Mutating a nanobody against a SAM-dependent methyltransferase

The target was a SAM-dependent methyltransferase from Pseudomonadota. The site lay across several beta strands and nearby loops, where hydrophobic side chains sat among polar and charged ones.

Target sequence: METARAEAARRGLGNLDVRRGSAETLPCPDAAFDLVVTRHSAHHWHDVATGLREARRVLKPGGLAVIMDVVTPGSALLDTWLQSLELLRDPSHVRNYSVEEWRKMLAVAGFGPVTTSRFRLRLEFSSWIRRMNTPEVHVQAIRSLQGRAGAEIVRHFEMEADGSFTLDTMLMAAEG

Starting nanobody: EVQLVESGGGLVQAGGSLRLSCVASGIDYDLLFMAWYRQPPGNERDWVATIVLHVTFYADSVKGRFTVSRDNAKNTLYLQMNSLEPEDTATYYCWDFFRDIWGQGTLVTVSS

Folding the sequences together gives this model.
């Protein structure tokens, strides 16, 4: 598995052109961007602290870093469930962090005030599996776990008969 | 299901002004990370402006002339376009960056 890939979405953000480096070593000069964005990729970073320091390094003073990712719920049970499914779906998965973990990591990396918005996101099972080309044995393992899920898990993730489910996501905006 | 519908396009004389709207339906949260793009006839889609929370960013070609804003009570993103030039002629699209959804576009034609 390749190293975690921090990839700010390149689609038309005028000052942001960071998409081919590892999050931990961005091929960009200091203070180059007004806006740094990472979308649904930070849970692959092997070293989040270094990745966030790199994001901070390439950001101009007064710039904005935006992180959008799946977040783990506070319960250990729900957390363990989420991480297990994500790892089976994609072996490059490292960790979904909680909102509080993100806040702490951003503060340690030197970012200023953080604004957080939280959302529920429904994932259609077949497309979710197809998007990562998940091996059939892993698909079967996911379905086996889903079939044995207790009521608390079924309720939180709003699990559907076809395996589709709903998880927690967030948008965090941190000032440089 | 979330849908974005742009409106407010039309024919306008150079030097004129126009306000585009992008109305989101099927959502129950704020339009926190939104952008405007435009596609000039026969060309690729170009970035115009972005709004993230309260912070705005503009392409150099429109800075000082265009203003992006948001009215969360109406689930509407706006693009105020002033001092229009023929080079601003394009189909304008709104984009919800978080959900990666685009509107269908609204045509703006600036005549000399």
């Amino acid at each position: 598995m390749e190293t975690a890939r921090a990839e700010a979405a390149r689609r038309g953000l005028g000052n942001l052109d960071v998409r081919r480096g590892s999050a931990e070593t961005l091929p960009c000069p200091d203070a180059a961007f007004d806006l740094v964005v990472t979308r649904h990729s930070a849970h692959h970073w092997h070293d989040v602290a270094t990745g966030l320091r790199e994001a901070r390094r390439v950001l101009k003073p007064g710039g904005l870093a935006v992180i959008m990712d799946v977040v783990t719920p506070g319960s250990a049970l729900l957390d363990t469930w989420l991480q297990s499914l994500e790892l089976l779906r994609d072996p490059s998965h490292v960790r979904n962090y909680s909102v509080e973990e993100w806040r702490k990591m951003l503060a340690v990396a030197g970012f200023g005030p953080v604004t957080t918005s939280r959302f529920r996101l429904r994932l259609e099972f077949s497309s979710w599996i197809r998007r990562m080309n998940t091996p059939e044995v892993h698909v079967q393992a996911i379905r086996s776990l889903q079939g044995r899920a207790g009521a608390e898990i079924v309720r939180h993730f709003e699990m559907e008969a076809d395996g589709s489910f709903t998880l927690d996501t967030m948008l965090m905006a941190a000032e440089g | 299901e979330v849908q974005l519908v742009e409106s407010g396009g039309g024919l306008v004389q150079a030097g004129g002004s126009l306000r585009l709207s992008c109305v989101a339906s099927g959502i129950d949260y704020d339009l926190l990370f939104m952008a405007w793009y435009r596609q000039p006839p026969g060309n690729e889609r170009d970035w115009v402006a972005t709004i993230v929370l309260h912070v705005t960013f503009y392409a150099d070609s429109v800075k000082g002339r265009f203003t992006v804003s948001r009215d969360n009570a109406k689930n509407t993103l706006y693009l105020q376009m002033n001092s229009l030039e023929p080079e601003d002629t394009a189909t304008y699209y709104c984009w919800d960056f978080f959900r990666d959804i685009w509107g269908q576009g609204t045509l703006v034609t600036v005549s000399s």

Every structure and binding outcome here was estimated by computation, and none was measured. Each candidate was made by mutating the best design so far and was then compared with it.

We began with Val55Thr + Phe98Ile. The binder's Val55, in CDR2, rested on target Leu64, while Phe98, in CDR3, lay against target Met68 and Phe119. The result was a large predicted loss. No reliable bound arrangement emerged, so the contacts could not tell us which mutation was responsible.

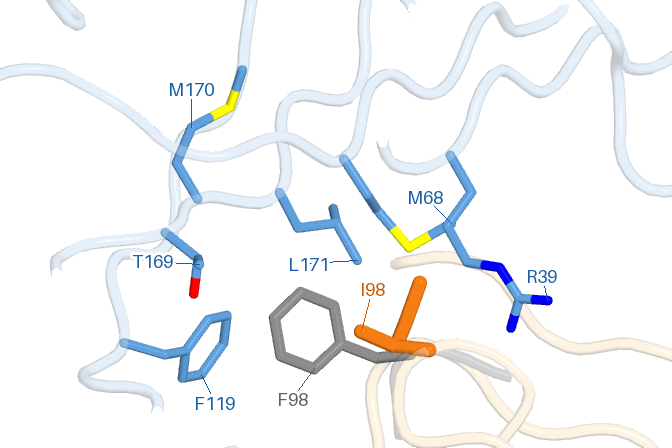
Phe98Ile is overlaid on the earlier pose near target Met68, Phe119 and Leu171, with the old side chain gray, the new one orange and the target blue. Throughout, dashed lines are the polar contacts of just the one model drawn; the text counts only contacts that most of the models share.

Next came Phe33Asp + Phe98Ile, pairing the same CDR3 change with one in CDR1, where Phe33 touched target Val37, Val66, Met68 and Leu171. This ranked far worse, and the binder could not be placed with confidence. Burying a carboxylate in that greasy patch would probably be costly, though its effect was not isolated.

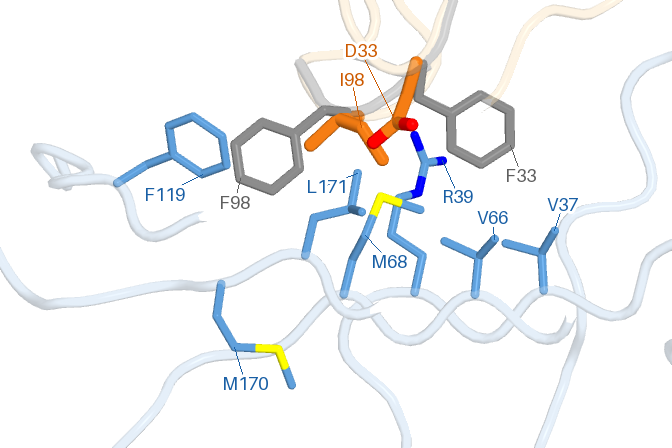
Phe33Asp + Phe98Ile is overlaid on the earlier pose near target Val37, Val66, Met68 and Phe119.

Phe33Ser + Asp100Glu replaced the same CDR1 ring and lengthened the CDR3 acid that formed a salt bridge with target Arg39. The pair was predicted to be damaging. The binder shifted, and although Glu100 kept the bridge, Ser33 only grazed target Met68 and Leu171. Lost hydrophobic packing seemed the likelier cause.

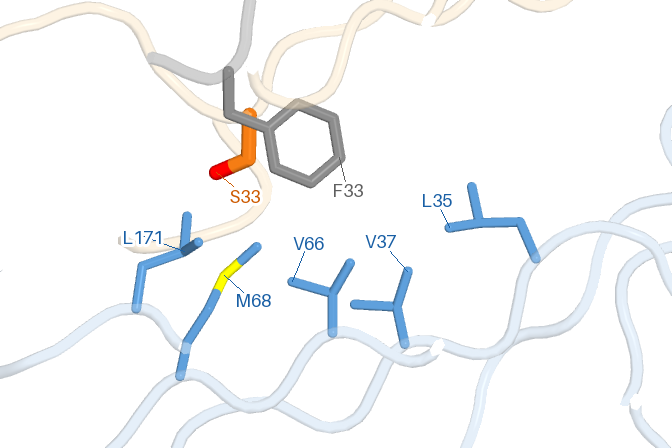
Phe33Ser is shown with target Val37, Val66, Met68 and Leu171.

Val55Ala trimmed the side chain resting on target Leu64. It was predicted to be tolerated, and the starting design stayed in place. Alanine hardly reached the leucine, suggesting that the valine's contact had been worth little.

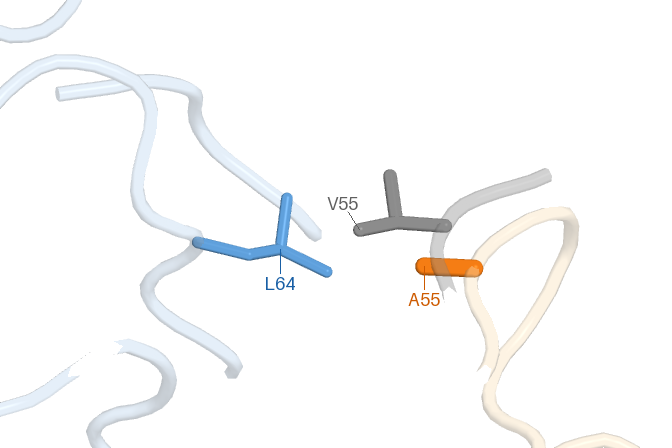
Val55Ala is shown beside target Leu64.

Val55Tyr put an aromatic ring at that same contact with target Leu64. This brought a predicted gain and became the best design so far. Tyr55 lay against both Leu64 and Glu175 of the target and formed a hydrogen bond with the latter. Its longer reach probably let it use surface that valine had left uncovered.

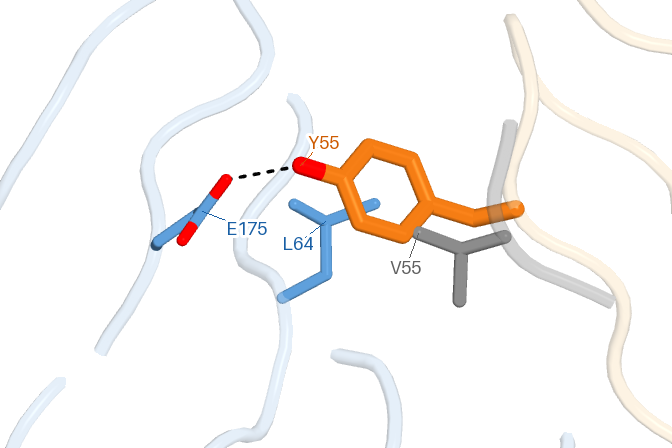
Val55Tyr is shown with target Leu64 and Glu175.

With Tyr55 in place, Tyr29Lys + Leu32Asn changed two CDR1 residues that leaned on target Phe119. The candidate ranked worse. Neither new residue held a lasting contact, although binder Val52 picked up target Leu64. Polar side chains were presumably poor partners for the phenyl ring, but the two mutations could not be judged separately.

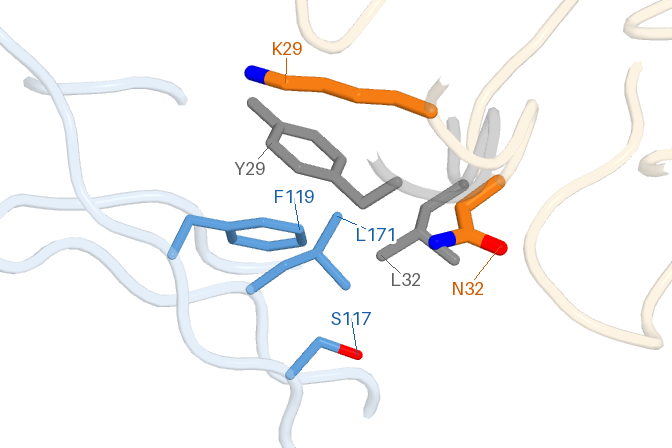
Tyr29Lys + Leu32Asn is shown near target Ser117, Phe119 and Leu171.

Tyr55Phe removed just the hydroxyl that bonded to target Glu175. The ranking was essentially unchanged, and tyrosine was retained. Phe55 still covered target Leu64 and Glu175, which suggested that the ring mattered more than the hydrogen bond.

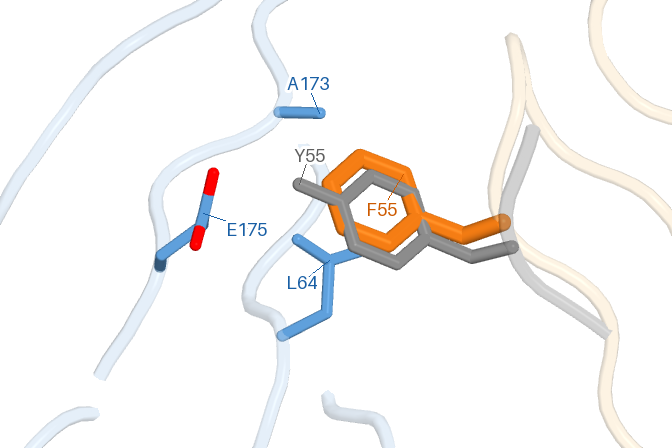
Tyr55Phe is shown with target Leu64, Ala173 and Glu175.

Val52Leu + Phe97Trp enlarged two side chains. Val52 in CDR2 touched target Val66, and Phe97 in CDR3 touched target Met68 while its backbone bonded to target Arg39. The outcome was a predicted loss. Leu52 added target Leu64, and Trp97 added packing on target Val37, Thr38 and Arg39. However, the binder moved, parting its Phe33 from target Met68 and its Phe57 from target Asp34. The added bulk may have unseated contacts elsewhere.

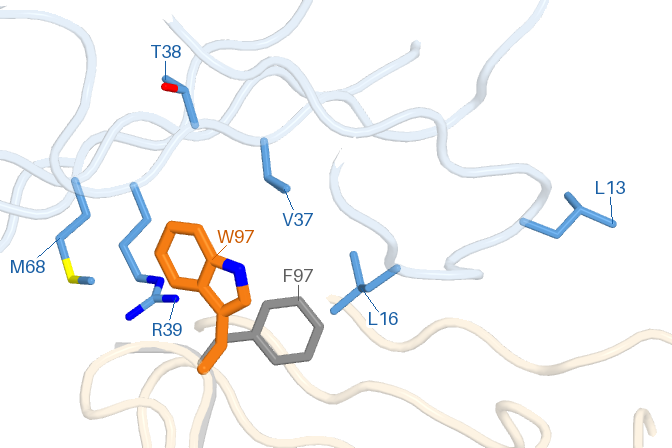
Phe97Trp is shown with target Val37, Thr38, Arg39 and Met68.

Tyr55Ser + Phe98Ile exchanged the ring on target Leu64 and Glu175 and the ring on target Met68 and Phe119. It ranked worse. Ser55 had no stable partner, while Ile98 met target Phe119 and Leu171. In the altered pose, binder Leu32 left target Phe119, and binder Phe33 left target Val37 and Val66. Losing the ring at 55 along with that CDR1 packing was a plausible explanation.

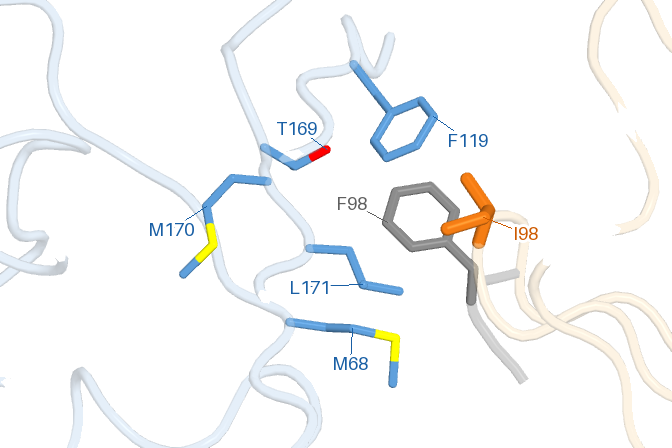
Phe98Ile is shown with target Met68, Phe119 and Leu171.

Tyr55Phe + Asp100Ser took away the hydroxyl bonded to target Glu175 and the charge paired with target Arg39. Together they were predicted to be tolerated, but were not carried forward. Phe55 kept its packing, and Ser100 formed a hydrogen bond with the arginine, so a neutral polar contact could apparently stand in for this salt bridge.

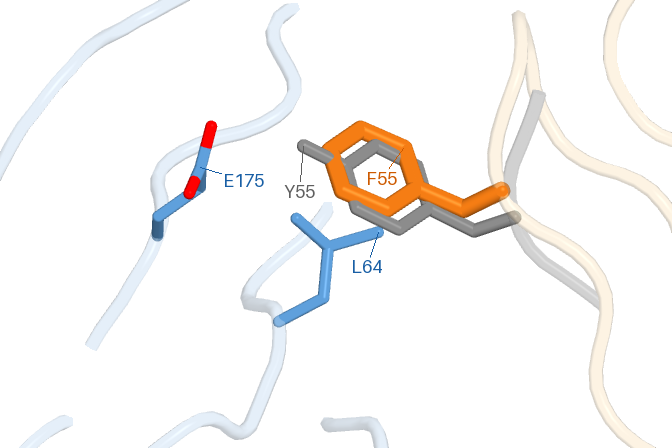
Tyr55Phe is shown against target Leu64 and Glu175.

Phe98Ile + Asp100Glu altered CDR3 where it met target Met68 and Phe119 and where it paired with target Arg39. The candidate ranked better and became the best design so far. The binder repositioned, with Ile98 on target Phe119 and Leu171 and Glu100 holding the salt bridge. Perhaps the longer acid suited the pose that isoleucine favored, but neither was tested alone. Both had appeared in losing candidates, a reminder that a poor pair does not condemn each of its members.

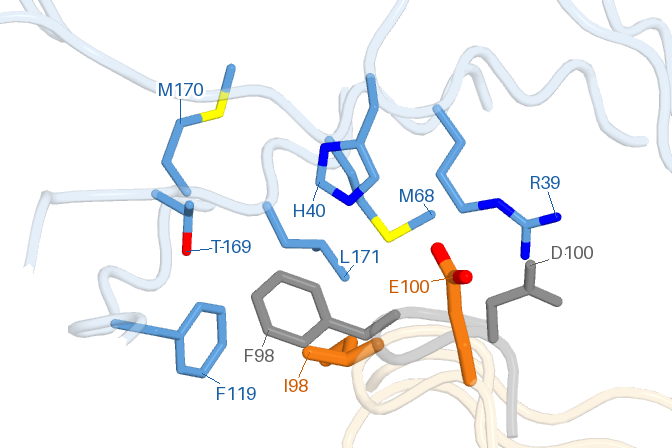
Phe98Ile + Asp100Glu is shown with target Arg39, Met68, Phe119 and Leu171.

From there, Tyr55Thr + Arg99Ala replaced the ring on target Leu64 and Glu175 and a CDR3 arginine with no persistent target contact. This was predicted to be damaging. Thr55 only brushed the leucine, Ala99 found no partner, and binder Ile98 lost target Leu171. The missing ring was the simplest explanation, though an indirect role for Arg99 remained possible.

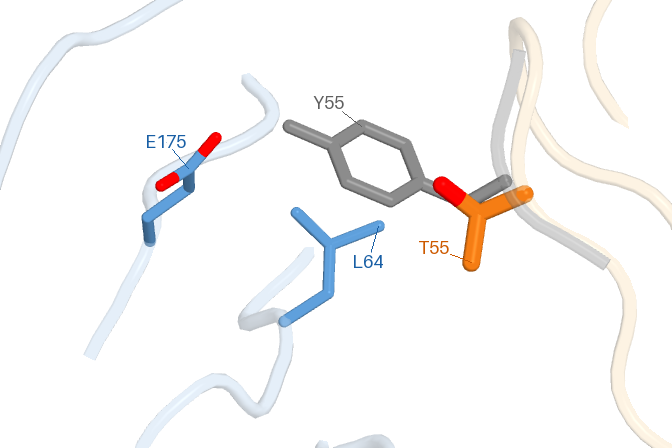
Tyr55Thr is shown beside target Leu64 and Glu175.

Ile98Leu moved the branch point of the side chain touching target Phe119 and Leu171. It ranked about level, so isoleucine stayed. In a shifted pose, Leu98 kept both partners, reached target Met68 and made a backbone hydrogen bond to target Arg39. Why these additions brought no predicted gain was not clear from the contacts.

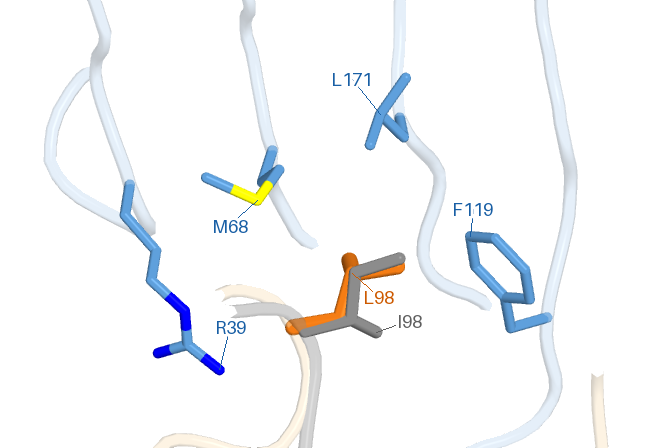
Ile98Leu is shown with target Arg39, Met68, Phe119 and Leu171.

Leu53Pro changed the CDR2 residue that sat on target Thr115. A large predicted loss followed. Pro53 merely skimmed target Thr115, Ser117 and Leu171, and its neighbors adjusted, with binder His54 reaching Thr115 and binder Phe57 leaving target Asp34. Proline restricts the backbone and lacks an amide hydrogen, so it may have distorted the loop as well as thinning the packing.

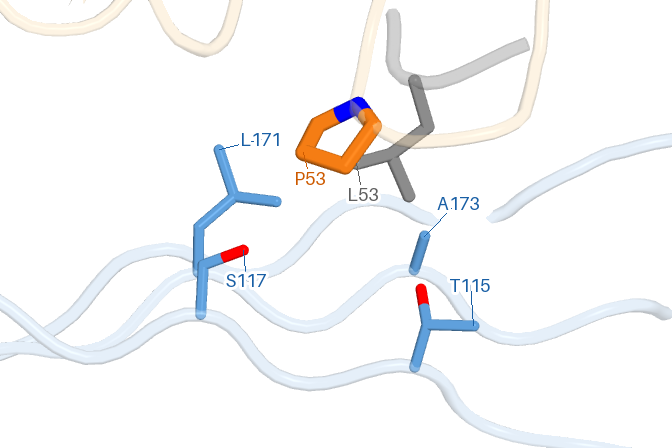
Leu53Pro is shown with target Thr115, Ser117, Leu171 and Ala173.

Thr50Gln + Tyr55Ser also lay in CDR2, where Thr50 lightly touched target Leu35 and Tyr55 covered target Leu64 and Glu175. It ranked far worse. Gln50 made no firmer contact than threonine had, and Ser55 scarcely reached Leu64. Removing the ring probably hurt again, although the contacts did not explain the size of the drop.

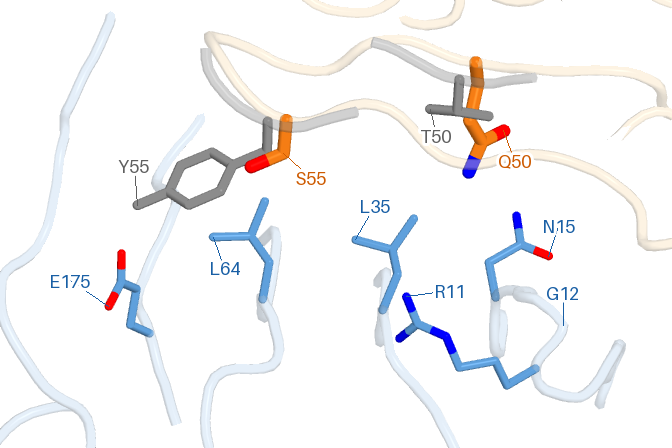
Thr50Gln + Tyr55Ser is shown near target Leu35, Leu64 and Glu175.

Tyr29Ser + Tyr55Thr exchanged two tyrosines, the first on target Phe119 and the second on target Leu64 and Glu175. The prediction was a loss. Ser29 kept no regular contact, and Thr55 just grazed the leucine. Small hydroxyl side chains apparently could not replace the surface of the rings, though each mutation's share was unknown.

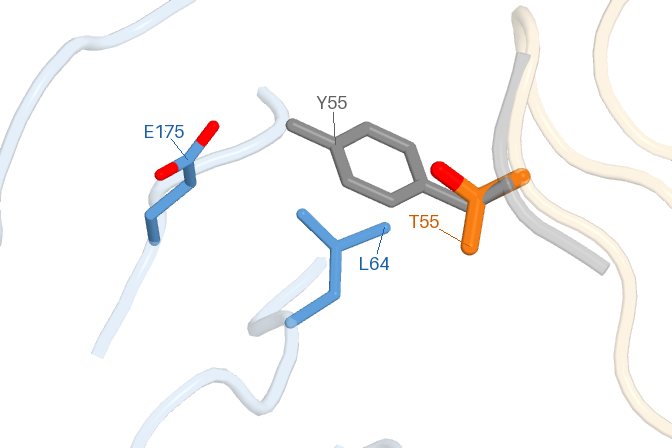
Tyr55Thr is shown with target Leu64 and Glu175.

Leu53Phe + Phe97Glu changed the CDR2 leucine on target Thr115 and the CDR3 ring that by now rested on target Arg39. The pair was predicted to be advantageous and was kept. As the pose adjusted, Phe53 spread across target Thr115, Thr116, Ser117, Leu171, Met172 and Ala173, and binder Leu32 took over from Ile98 on Leu171. Glu97 formed a salt bridge and a backbone hydrogen bond with target Arg39, although it came near the like charge of target Glu7. Broader packing, the new charge pair or both could have supplied the gain.

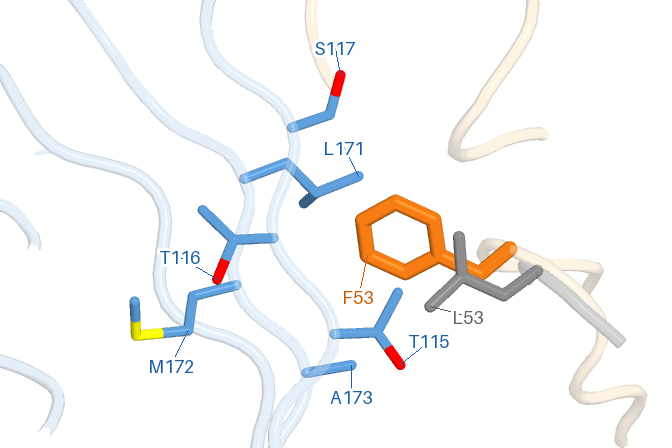
Leu53Phe is shown with target Thr115, Thr116, Ser117, Leu171, Met172 and Ala173.

That candidate was the best overall. It carried Leu53Phe + Val55Tyr + Phe97Glu + Phe98Ile + Asp100Glu, ranked far better than the start and had a confidently predicted interface.

Final nanobody: EVQLVESGGGLVQAGGSLRLSCVASGIDYDLLFMAWYRQPPGNERDWVATIVFHYTFYADSVKGRFTVSRDNAKNTLYLQMNSLEPEDTATYYCWDEIREIWGQGTLVTVSS

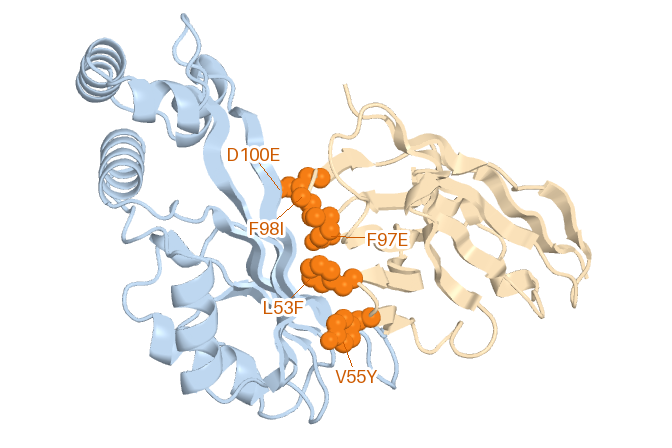
The final complex is shown with the target pale blue, the binder pale orange and the side chains that differ from the start as orange spheres.

So what did this target want from a binder? The predictions favored broad hydrophobic side chains across its strands. The clearest case was an aromatic ring at binder position 55, over target Leu64 and Glu175, where tyrosine and phenylalanine served about equally. Paired mutations also supported keeping Phe33 on the target's Val37, Val66, Met68 and Leu171, keeping Tyr29 and Leu32 around target Phe119, and placing phenylalanine at 53. At 98, also beside target Phe119, either isoleucine or leucine fitted.

Around target Arg39, the predictions favored polar partners from CDR3. The best design offered glutamates at 97 and 100, though each arrived with another mutation, and serine at 100 had been tolerated earlier. The things to avoid were proline at 53 and, on the evidence of pairs, small or polar replacements at 29, 32, 33 and 55, as well as extra bulk at 52 and 97 together.